# Reading a Helical Binder Against an FHA Domain

The target is an FHA domain-containing protein from Bacteria. FHA domains are best known for recognising phosphothreonine in partner proteins. The binder is a 93-residue minibinder.

Target sequence: MAKLIFDYPFMEKEYILDKDEIYIGRLATNDLSIPDYKIFKKLPVTTQKELLNLLTKVSRRHAKITFKNGKYYIQDIGTKGVGSKYGTYVNEIKLEVKKEYPLSPGDRIRFGSVECIFED

Starting design: SAAKARRRLAYLKFLDRQFDRLLRMAVRARAKQGESEEEAEEEEEDLSEEEEDEEEAQAEEEEEEEDPEVSDATIRAMFDKVDKFEKLVEEEA

A model of the two together, with the target as the first chain:
């Protein structure tokens, strides 16, 4: 099962890509929220405060990952579908809005200022 | 159940509104400290997008909103409200 690996105190270490379509963003109603609010709200308040600047750069509906034809794709969408404010990047290359990009194991994905590694 | 799912959604929307409010405060605090006002304006606009439903409970926070900084007390108070709402949702399950 493919997964996203995070190394932040506000995220689970691994997120399993267990659906054909995964919405990613700051809203708690995403499939994958950044931050994970159950974890974030239990952090010391001083840590929460330090993390706010980083989290302001994740859009409410930042990106989505889709599984089709045996392969995973990522797409920058933004809250209104016009692109995330700070961009979605794969290996530091900014994605075009709404253009699907195929993911390969080891790819480093960044949602604004928060990044993870795709593993399959 | 459908009722449980609706209560969960209401809680998540409440959490989203509170966290967005907190982030808007953080953006304004950065602008006040002489950081980029252009970046702060863009972030504040993005944070307010898709505020589809209920307005924030401005009256409840107005006295505390006069504090120009994101204080530890403000963060604690916000998450205390979030935790209260979560407990109410769980008790009705």
């Amino acid at each position: 099962m493919a997964k996203l690996i995070f190394d932040y105190p506000f995220m689970e270490k691994e997120y399993i890509l267990d659906k054909d379509e995964i919405y990613i963003g700051r809203l708690a109603t995403n499939d994958l929220s950044i931050p994970d609010y159950k974890i974030f709200k239990k952090l010391p308040v001083t840590t929460q405060k330090e993390l706010l600047n980083l989290l302001t750069k994740v859009s409410r509906r930042h990106a989505k990952i889709t599984f089709k034809n045996g392969k995973y794709y990522i797409q920058d969408i933004g809250t209104k579908g016009v692109g995330s404010k700070y961009g979605t990047y794969v290996n530091e290359i900014k994605l075009e809005v709404k253009k699907e990009y195929p993911l390969s194991p080891g790819d480093r994905i960044r949602f604004g200022s928060v990044e993870c590694i795709f593993e399959d | 159940s459908a009722a449980k799912a609706r209560r969960r959604l209401a809680y998540l929307k409440f959490l989203d509104r509170q966290f967005d409010r907190l982030l808007r405060m953080a953006v304004r605090a950065r602008a006040k400290q002489g950081e980029s006002e252009e970046e702060a304006e863009e972030e504040e606009e993005d944070l307010s997008e898709e505020e589809e439903d209920e307005e924030e409970a401005q009256a409840e926070e107005e006295e505390e909103e006069e504090d120009p900084e994101v204080s530890d007390a403000t963060i604690r108070a916000m998450f205390d409200k979030v935790d209260k709402f979560e407990k109410l949702v769980e008790e009705e399950a």

Every structure and every ranking here comes from computation; nothing has been tested in the laboratory, so the outcomes describe predicted interface quality, not observed binding.

In the model, three binder helices sit on the target. Helix 1 supplies the central hydrophobic strip: Phe19, Leu22 and Leu23 lie over target residues that include Phe40, Leu52 and Leu55. Helix 4 covers the target's Val45 to Lys49 stretch with Ile75 and reaches Phe40 and Lys41 with Phe79. Helix 2 runs along an edge rich in target lysines. The binder is strongly acidic, and several of its Asp and Glu residues pair with target Lys and Arg. This design is the first baseline, and each mutant is compared with the baseline of its moment.

## The faces of helix 1 and helix 4

What does the mutant F19W, in the middle of helix 1, do to predicted affinity?

Prediction: predicted affinity falls, and the baseline stays. Phe19 packs on target Arg26, Pro35, Tyr37, Phe40 and Leu52. Trp19 keeps all five, and adds Leu55 and a hydrogen bond to Tyr37. Its neighbours pay, however: Leu23 loses Leu52 and Leu55, and Arg30 loses its hydrogen bond to Asn53. A likely reason is that the larger ring crowds the residues around it.

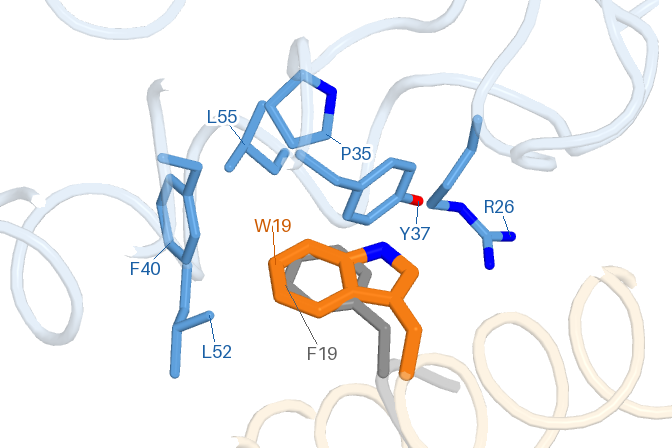
Close-up of F19W with target residues Arg26, Pro35, Tyr37, Phe40, Leu52 and Leu55; the old side chain is gray, the new one orange and the target blue. Dashes in these pictures mark polar contacts in a single prediction; the discussion ignores those that don't recur across predictions.

On helix 4, how does the mutant I75Q fare?

Prediction: there is a large fall in predicted affinity, so Ile75 remains in the baseline. Ile75 packs on target Val45 and Lys49. Gln75 still packs on Val45 and gains a hydrogen bond to Gln48, but leaves Lys49. Farther away, Glu43 loses its contacts with Tyr86. The inference is that a polar side chain poorly replaces a greasy one beside Val45.

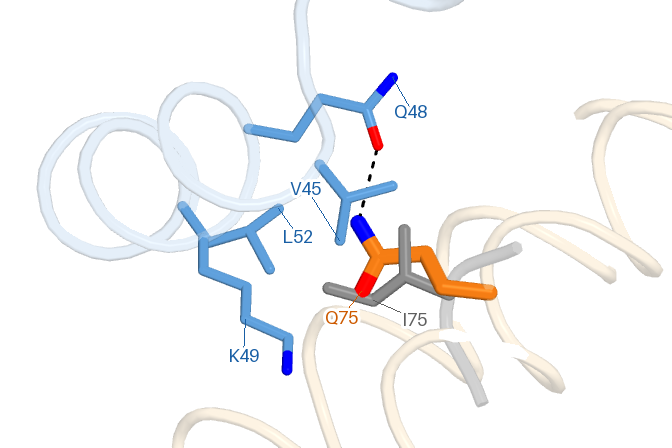
Close-up of I75Q with target residues Val45, Gln48, Lys49 and Leu52.

## The charged rim

Asp20 is on helix 1. What follows from the mutation D20W?

Prediction: predicted affinity falls, and the mutation is not kept. Asp20 forms salt bridges with target Arg26 and Arg60, whereas Trp20 only grazes Arg26. Binder Glu50 partly steps in, with a salt bridge to Arg26 and contact with Ser59, while Glu43 loses Tyr86 and Phe79 loses Gln48. Probably the neutral Trp cannot replace the negative charge between two arginines.

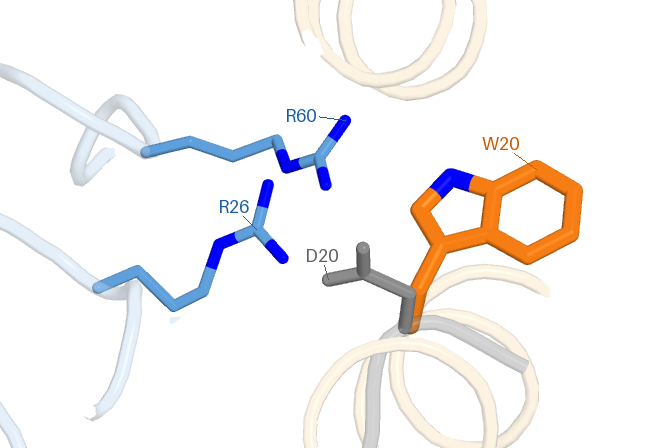
Close-up of D20W with target residues Arg26 and Arg60.

What if R8L on helix 1 and E42R on helix 2 are combined in one mutant?

Prediction: this pair lowers predicted affinity, and neither mutation is carried forward. Arg8 sits near target Lys38, a like charge; Leu8 removes that clash but makes no lasting contact of its own. Glu42 packs on Lys85, while Arg42 hardly meets it. Glu43 also loses its hydrogen bond to Tyr86. Placing a positive Arg near a positive Lys is a plausible cost, but the pair does not show which mutation matters.

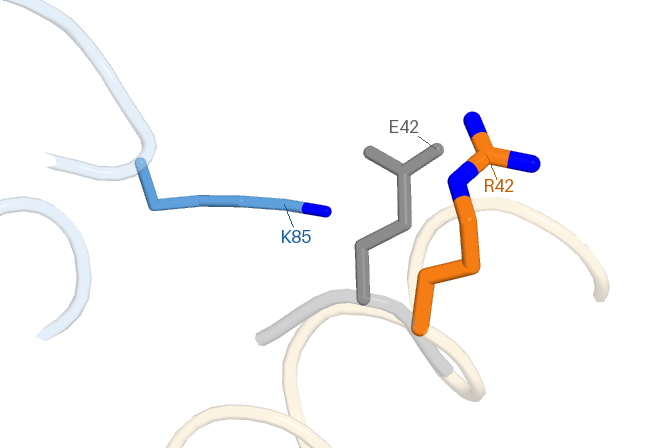
Close-up of E42R with target residue Lys85.

## The leucines of helix 1 and the edge of helix 2

Would predicted affinity change in the mutant L22F?

Prediction: yes, it drops sharply, and Leu22 stays. Leu22 packs on target Leu52. Phe22 turns instead to Phe40 and Gln48, and contacts around it disappear: Phe19 with Leu52, Leu23 with Leu55, and Val27 with Thr56. The added bulk probably disturbs a closely packed strip.

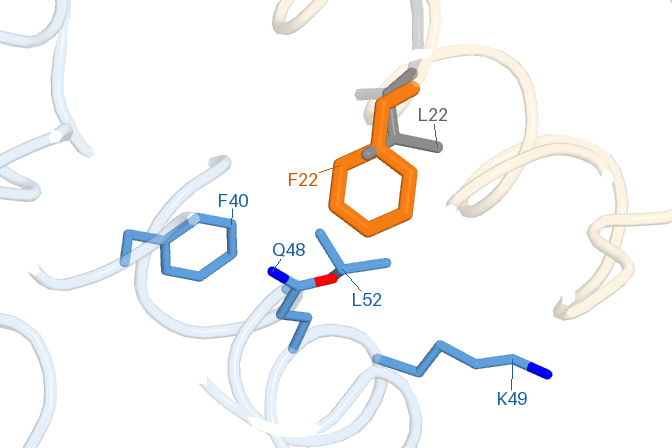
Close-up of L22F with target residues Phe40, Gln48, Lys49 and Leu52.

Helix 2 carries Glu43 near the target's Tyr86. What does E43L do?

Prediction: predicted affinity holds about level, and the baseline is left as it was. Glu43 hydrogen-bonds to Tyr86 and packs on it; Leu43 gives that up and packs on Thr56. Leu23 loses Leu55, while Glu50 gains packing on Arg60. One modest set of contacts seems to be traded for another.

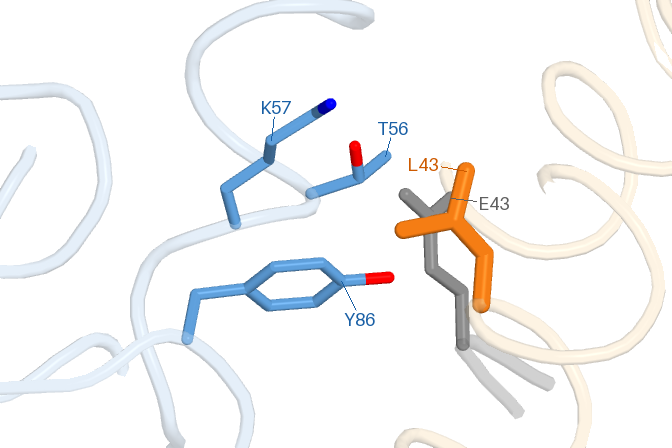
Close-up of E43L with target residues Thr56, Lys57 and Tyr86.

Now take L22F together with L47F on helix 2. Where does this double mutant land?

Prediction: far below the baseline in predicted affinity, so both leucines stay. Phe22 now packs on Phe40, Gln48 and also Leu52, yet the same three neighbouring contacts vanish as with L22F alone. Leu47 makes only slight contact with target Arg26 and Arg60, and Phe47 makes none that lasts. Since L22F alone gives a similarly large drop, crowding by Phe22 remains the likely reason; the share of L47F is unknown.

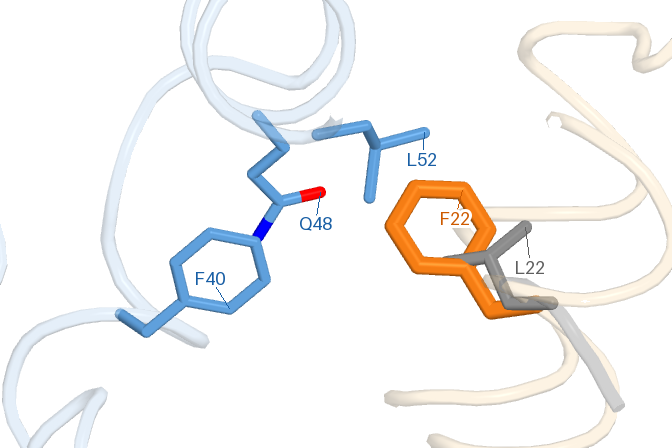
Close-up of L22F, in the mutant that also carries L47F, with target residues Phe40, Gln48 and Leu52.

How does the mutant L23E compare, one position along helix 1?

Prediction: predicted affinity falls steeply, and Leu23 is retained. Leu23 packs on target Arg26, Leu52, Leu55 and Thr56. The model does not place Glu23 reliably, so its new contacts cannot be read. From the old ones, the inference is that a charged side chain is a poor match for a site lined by two leucines, even with Arg26 nearby.

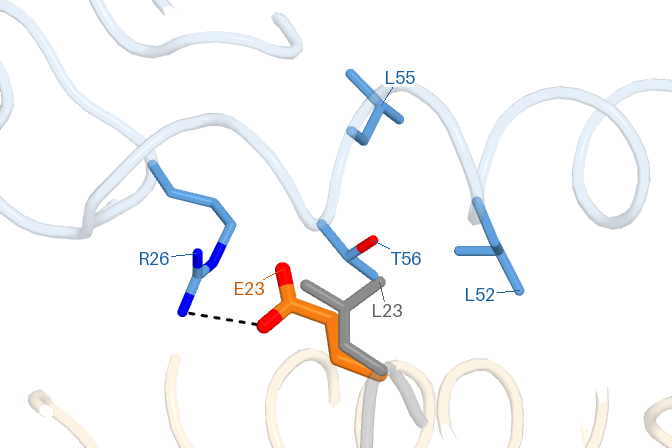
Close-up of L23E with target residues Arg26, Leu52, Leu55 and Thr56.

## The loop and the lysine edge

Glu50 lies in the loop after helix 2. What does E50R change?

Prediction: predicted affinity is practically unchanged, and Glu50 stays. Glu50 has only faint contact with target Arg60 and Lys80, and Arg50 settles on nothing. With so little contact at stake, even a reversal of charge may cost little.

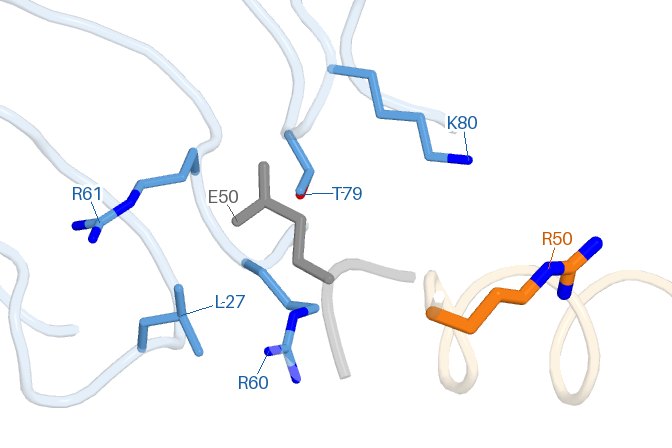
Close-up of E50R with target residues Leu27, Arg60, Arg61, Thr79 and Lys80.

And the mutant E39I, on helix 2?

Prediction: no real shift in predicted affinity, so the baseline does not move. Glu39 forms a salt bridge with target Lys57. Ile39 loses it, though its backbone hydrogen-bonds to Tyr86. Glu43 lets go of Tyr86, and Asp46 of Lys85. The contacts alone do not explain why these losses cost so little.

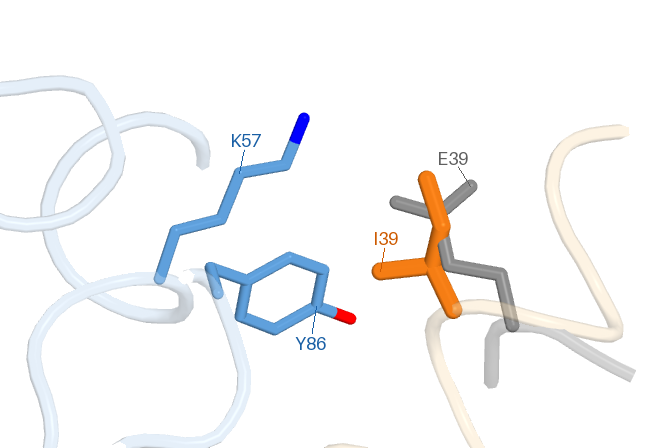
Close-up of E39I with target residues Lys57 and Tyr86.

## Helix 4, with a contact from helix 1

What happens when D72M and I75Q are made together on helix 4?

Prediction: predicted affinity falls a long way, and both mutations are dropped. Asp72 packs on target Val45 and has a salt bridge with Lys49; Ile75 packs on the same two residues. Neither new side chain is placed reliably, so the new contacts stay unread. I75Q alone already brings a large drop, so polar Gln75 could account for this one. The effect of Met72 is not isolated.

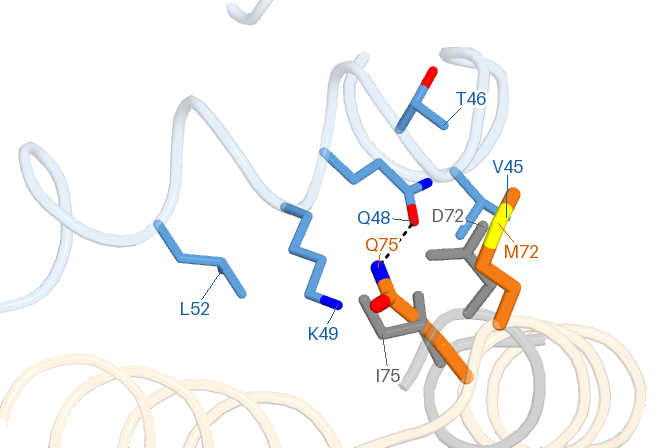
Close-up of I75Q and D72M with target residues Val45, Thr46, Gln48, Lys49 and Leu52.

Consider D16S on helix 1 with F79I on helix 4. Which way does this mutant go?

Prediction: predicted affinity rises, and both mutations enter the new baseline. Ser16 keeps Asp16's packing on target Leu27 and its hydrogen bond to the backbone of Ala28, losing only the packing on Ala28. Ile79 keeps Lys41 but gives up Phe40 and Gln48. Ile75 gains Gln48, while Leu23 loses Leu55 and Glu43 loses Tyr86. More contacts go than come, so they do not explain the rise, and the credit cannot be divided.

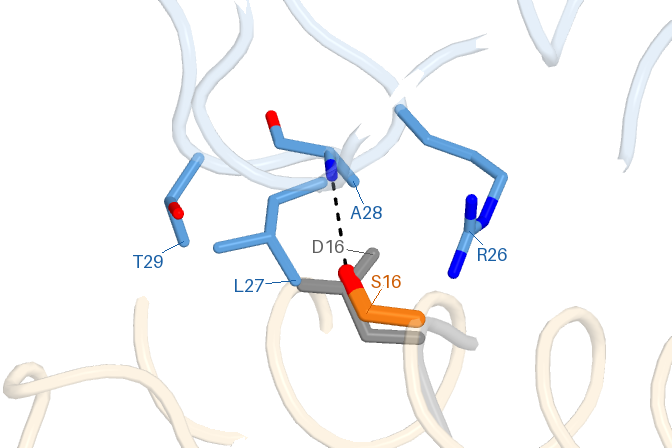
Close-up of D16S with target residues Arg26, Leu27, Ala28 and Thr29.

With Ile79 now in the baseline, what does I79W do?

Prediction: up again goes predicted affinity, and Trp79 joins the baseline beside Ser16. Ile79 packs only on target Lys41; Trp79 packs on Phe40 and Lys41 and hydrogen-bonds to Gln48. Glu39 also forms a salt bridge with Lys57, although Val70 loses Leu52 and Glu86 loses Lys41. A large aromatic side chain that can also hydrogen-bond plausibly suits a site offering both Phe40 and Gln48.

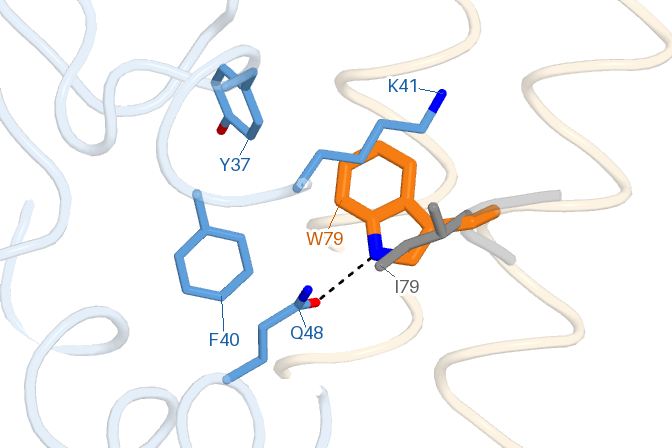
Close-up of I79W with target residues Tyr37, Phe40, Lys41 and Gln48.

## Small and polar changes across helices 1, 2 and 4

Does A26S on helix 1 alter the picture?

Prediction: hardly; predicted affinity stays about the same, and so does the baseline. Ala26 packs on target Leu52, and Ser26 does too. One small side chain replaces another, which probably explains the lack of change.

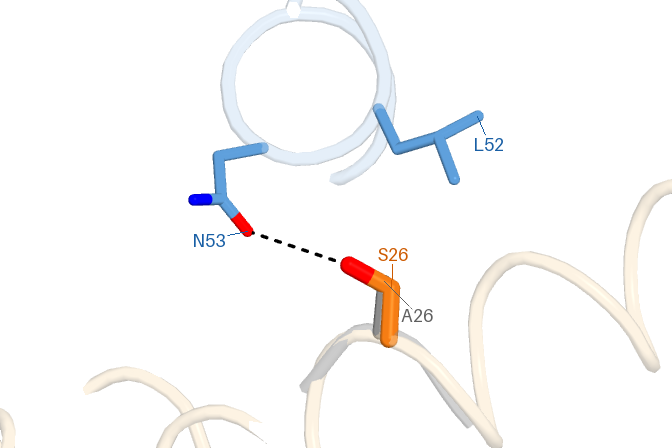
Close-up of A26S with target residues Leu52 and Asn53.

What of E51S in the loop, joined with D72M on helix 4?

Prediction: predicted affinity neither rises nor falls appreciably, and neither mutation is adopted. Residue 51 has no steady target contact as Glu or as Ser. Met72 loses Asp72's salt bridge with Lys49 but packs on Val45 and Thr46, and the backbone of Val70 gains a hydrogen bond to Lys49. The new hydrophobic packing may offset the lost charge pair.

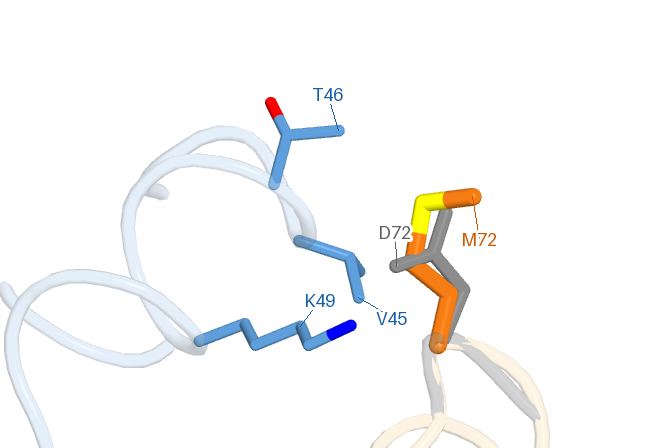
Close-up of D72M with target residues Val45, Thr46 and Lys49.

How does the mutant I75N behave?

Prediction: predicted affinity falls heavily, and Ile75 is kept. In this baseline Ile75 packs on target Val45, Gln48 and Lys49; Asn75 holds only Val45. A salt bridge from Glu86 to Lys41 appears but does not rescue the mutant. As with Gln75, a polar side chain seems unsuited here.

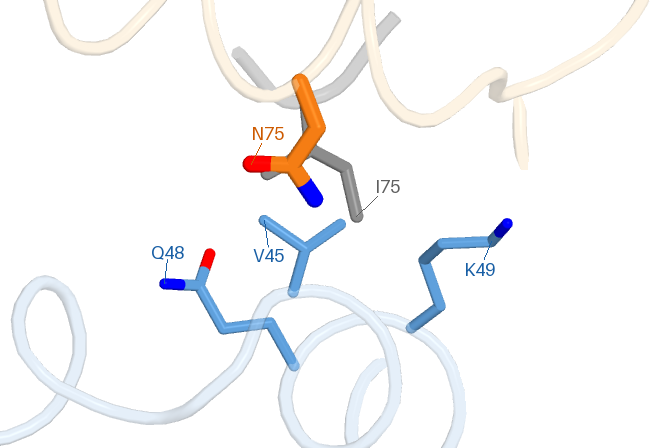
Close-up of I75N with target residues Val45, Gln48 and Lys49.

Finally, what do E43Q on helix 2 and I75V on helix 4 do together?

Prediction: predicted affinity is about level, and the baseline stands. Glu43 has no steady contact in this baseline, and Gln43 only brushes Asn53, Thr56, Lys57 and Tyr86. Val75 keeps Val45 and Gln48 but loses Lys49. Val is smaller than Ile but still hydrophobic, which probably preserves what matters at this position.

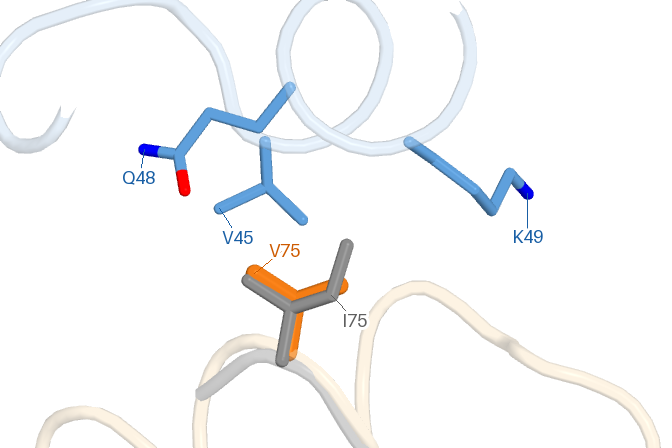
Close-up of I75V with target residues Val45, Gln48 and Lys49.

## The best design

The best-ranked design differs from the start at two positions, D16S and F79W, and its predicted affinity is higher than the starting design's.

Final design: SAAKARRRLAYLKFLSRQFDRLLRMAVRARAKQGESEEEAEEEEEDLSEEEEDEEEAQAEEEEEEEDPEVSDATIRAMWDKVDKFEKLVEEEA

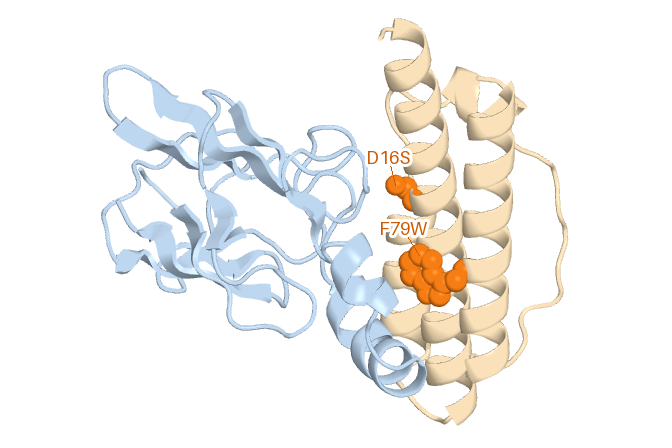
The whole final complex, with the target pale blue, the binder pale orange and the side chains that differ from the start shown as orange spheres.

## What this target wants from a binder

The predictions favor a hydrophobic core on helix 1. Phe at 19 and Leu at 22 do better than the bulkier aromatics tried there, so a few extra contacts do not make up for disturbed neighbours. Leu23, facing target Leu52, should not become Glu.

On helix 4, position 75 calls for a branched hydrophobic side chain: Ile serves well, Val appears to be tolerated, and Gln and Asn are to be avoided. Position 79 favors Trp, over Phe40 and Lys41 and within hydrogen-bonding reach of Gln48. Trp is predicted to beat Ile there; it was never compared directly with Phe in an otherwise identical design.

Charge matters most clearly at position 20, where Asp pairs with target Arg26 and Arg60 and Trp is worse. Elsewhere on the rim, single charges look more replaceable: changes at 39, 43 and 50 leave predicted affinity about level. Met at 72 also appears tolerated when position 75 stays hydrophobic. Arg at 42, near Lys85, is best treated with caution, since it was tried only alongside R8L. Ser at 16 keeps the hydrogen bond to the backbone of Ala28, but its own contribution remains unproven.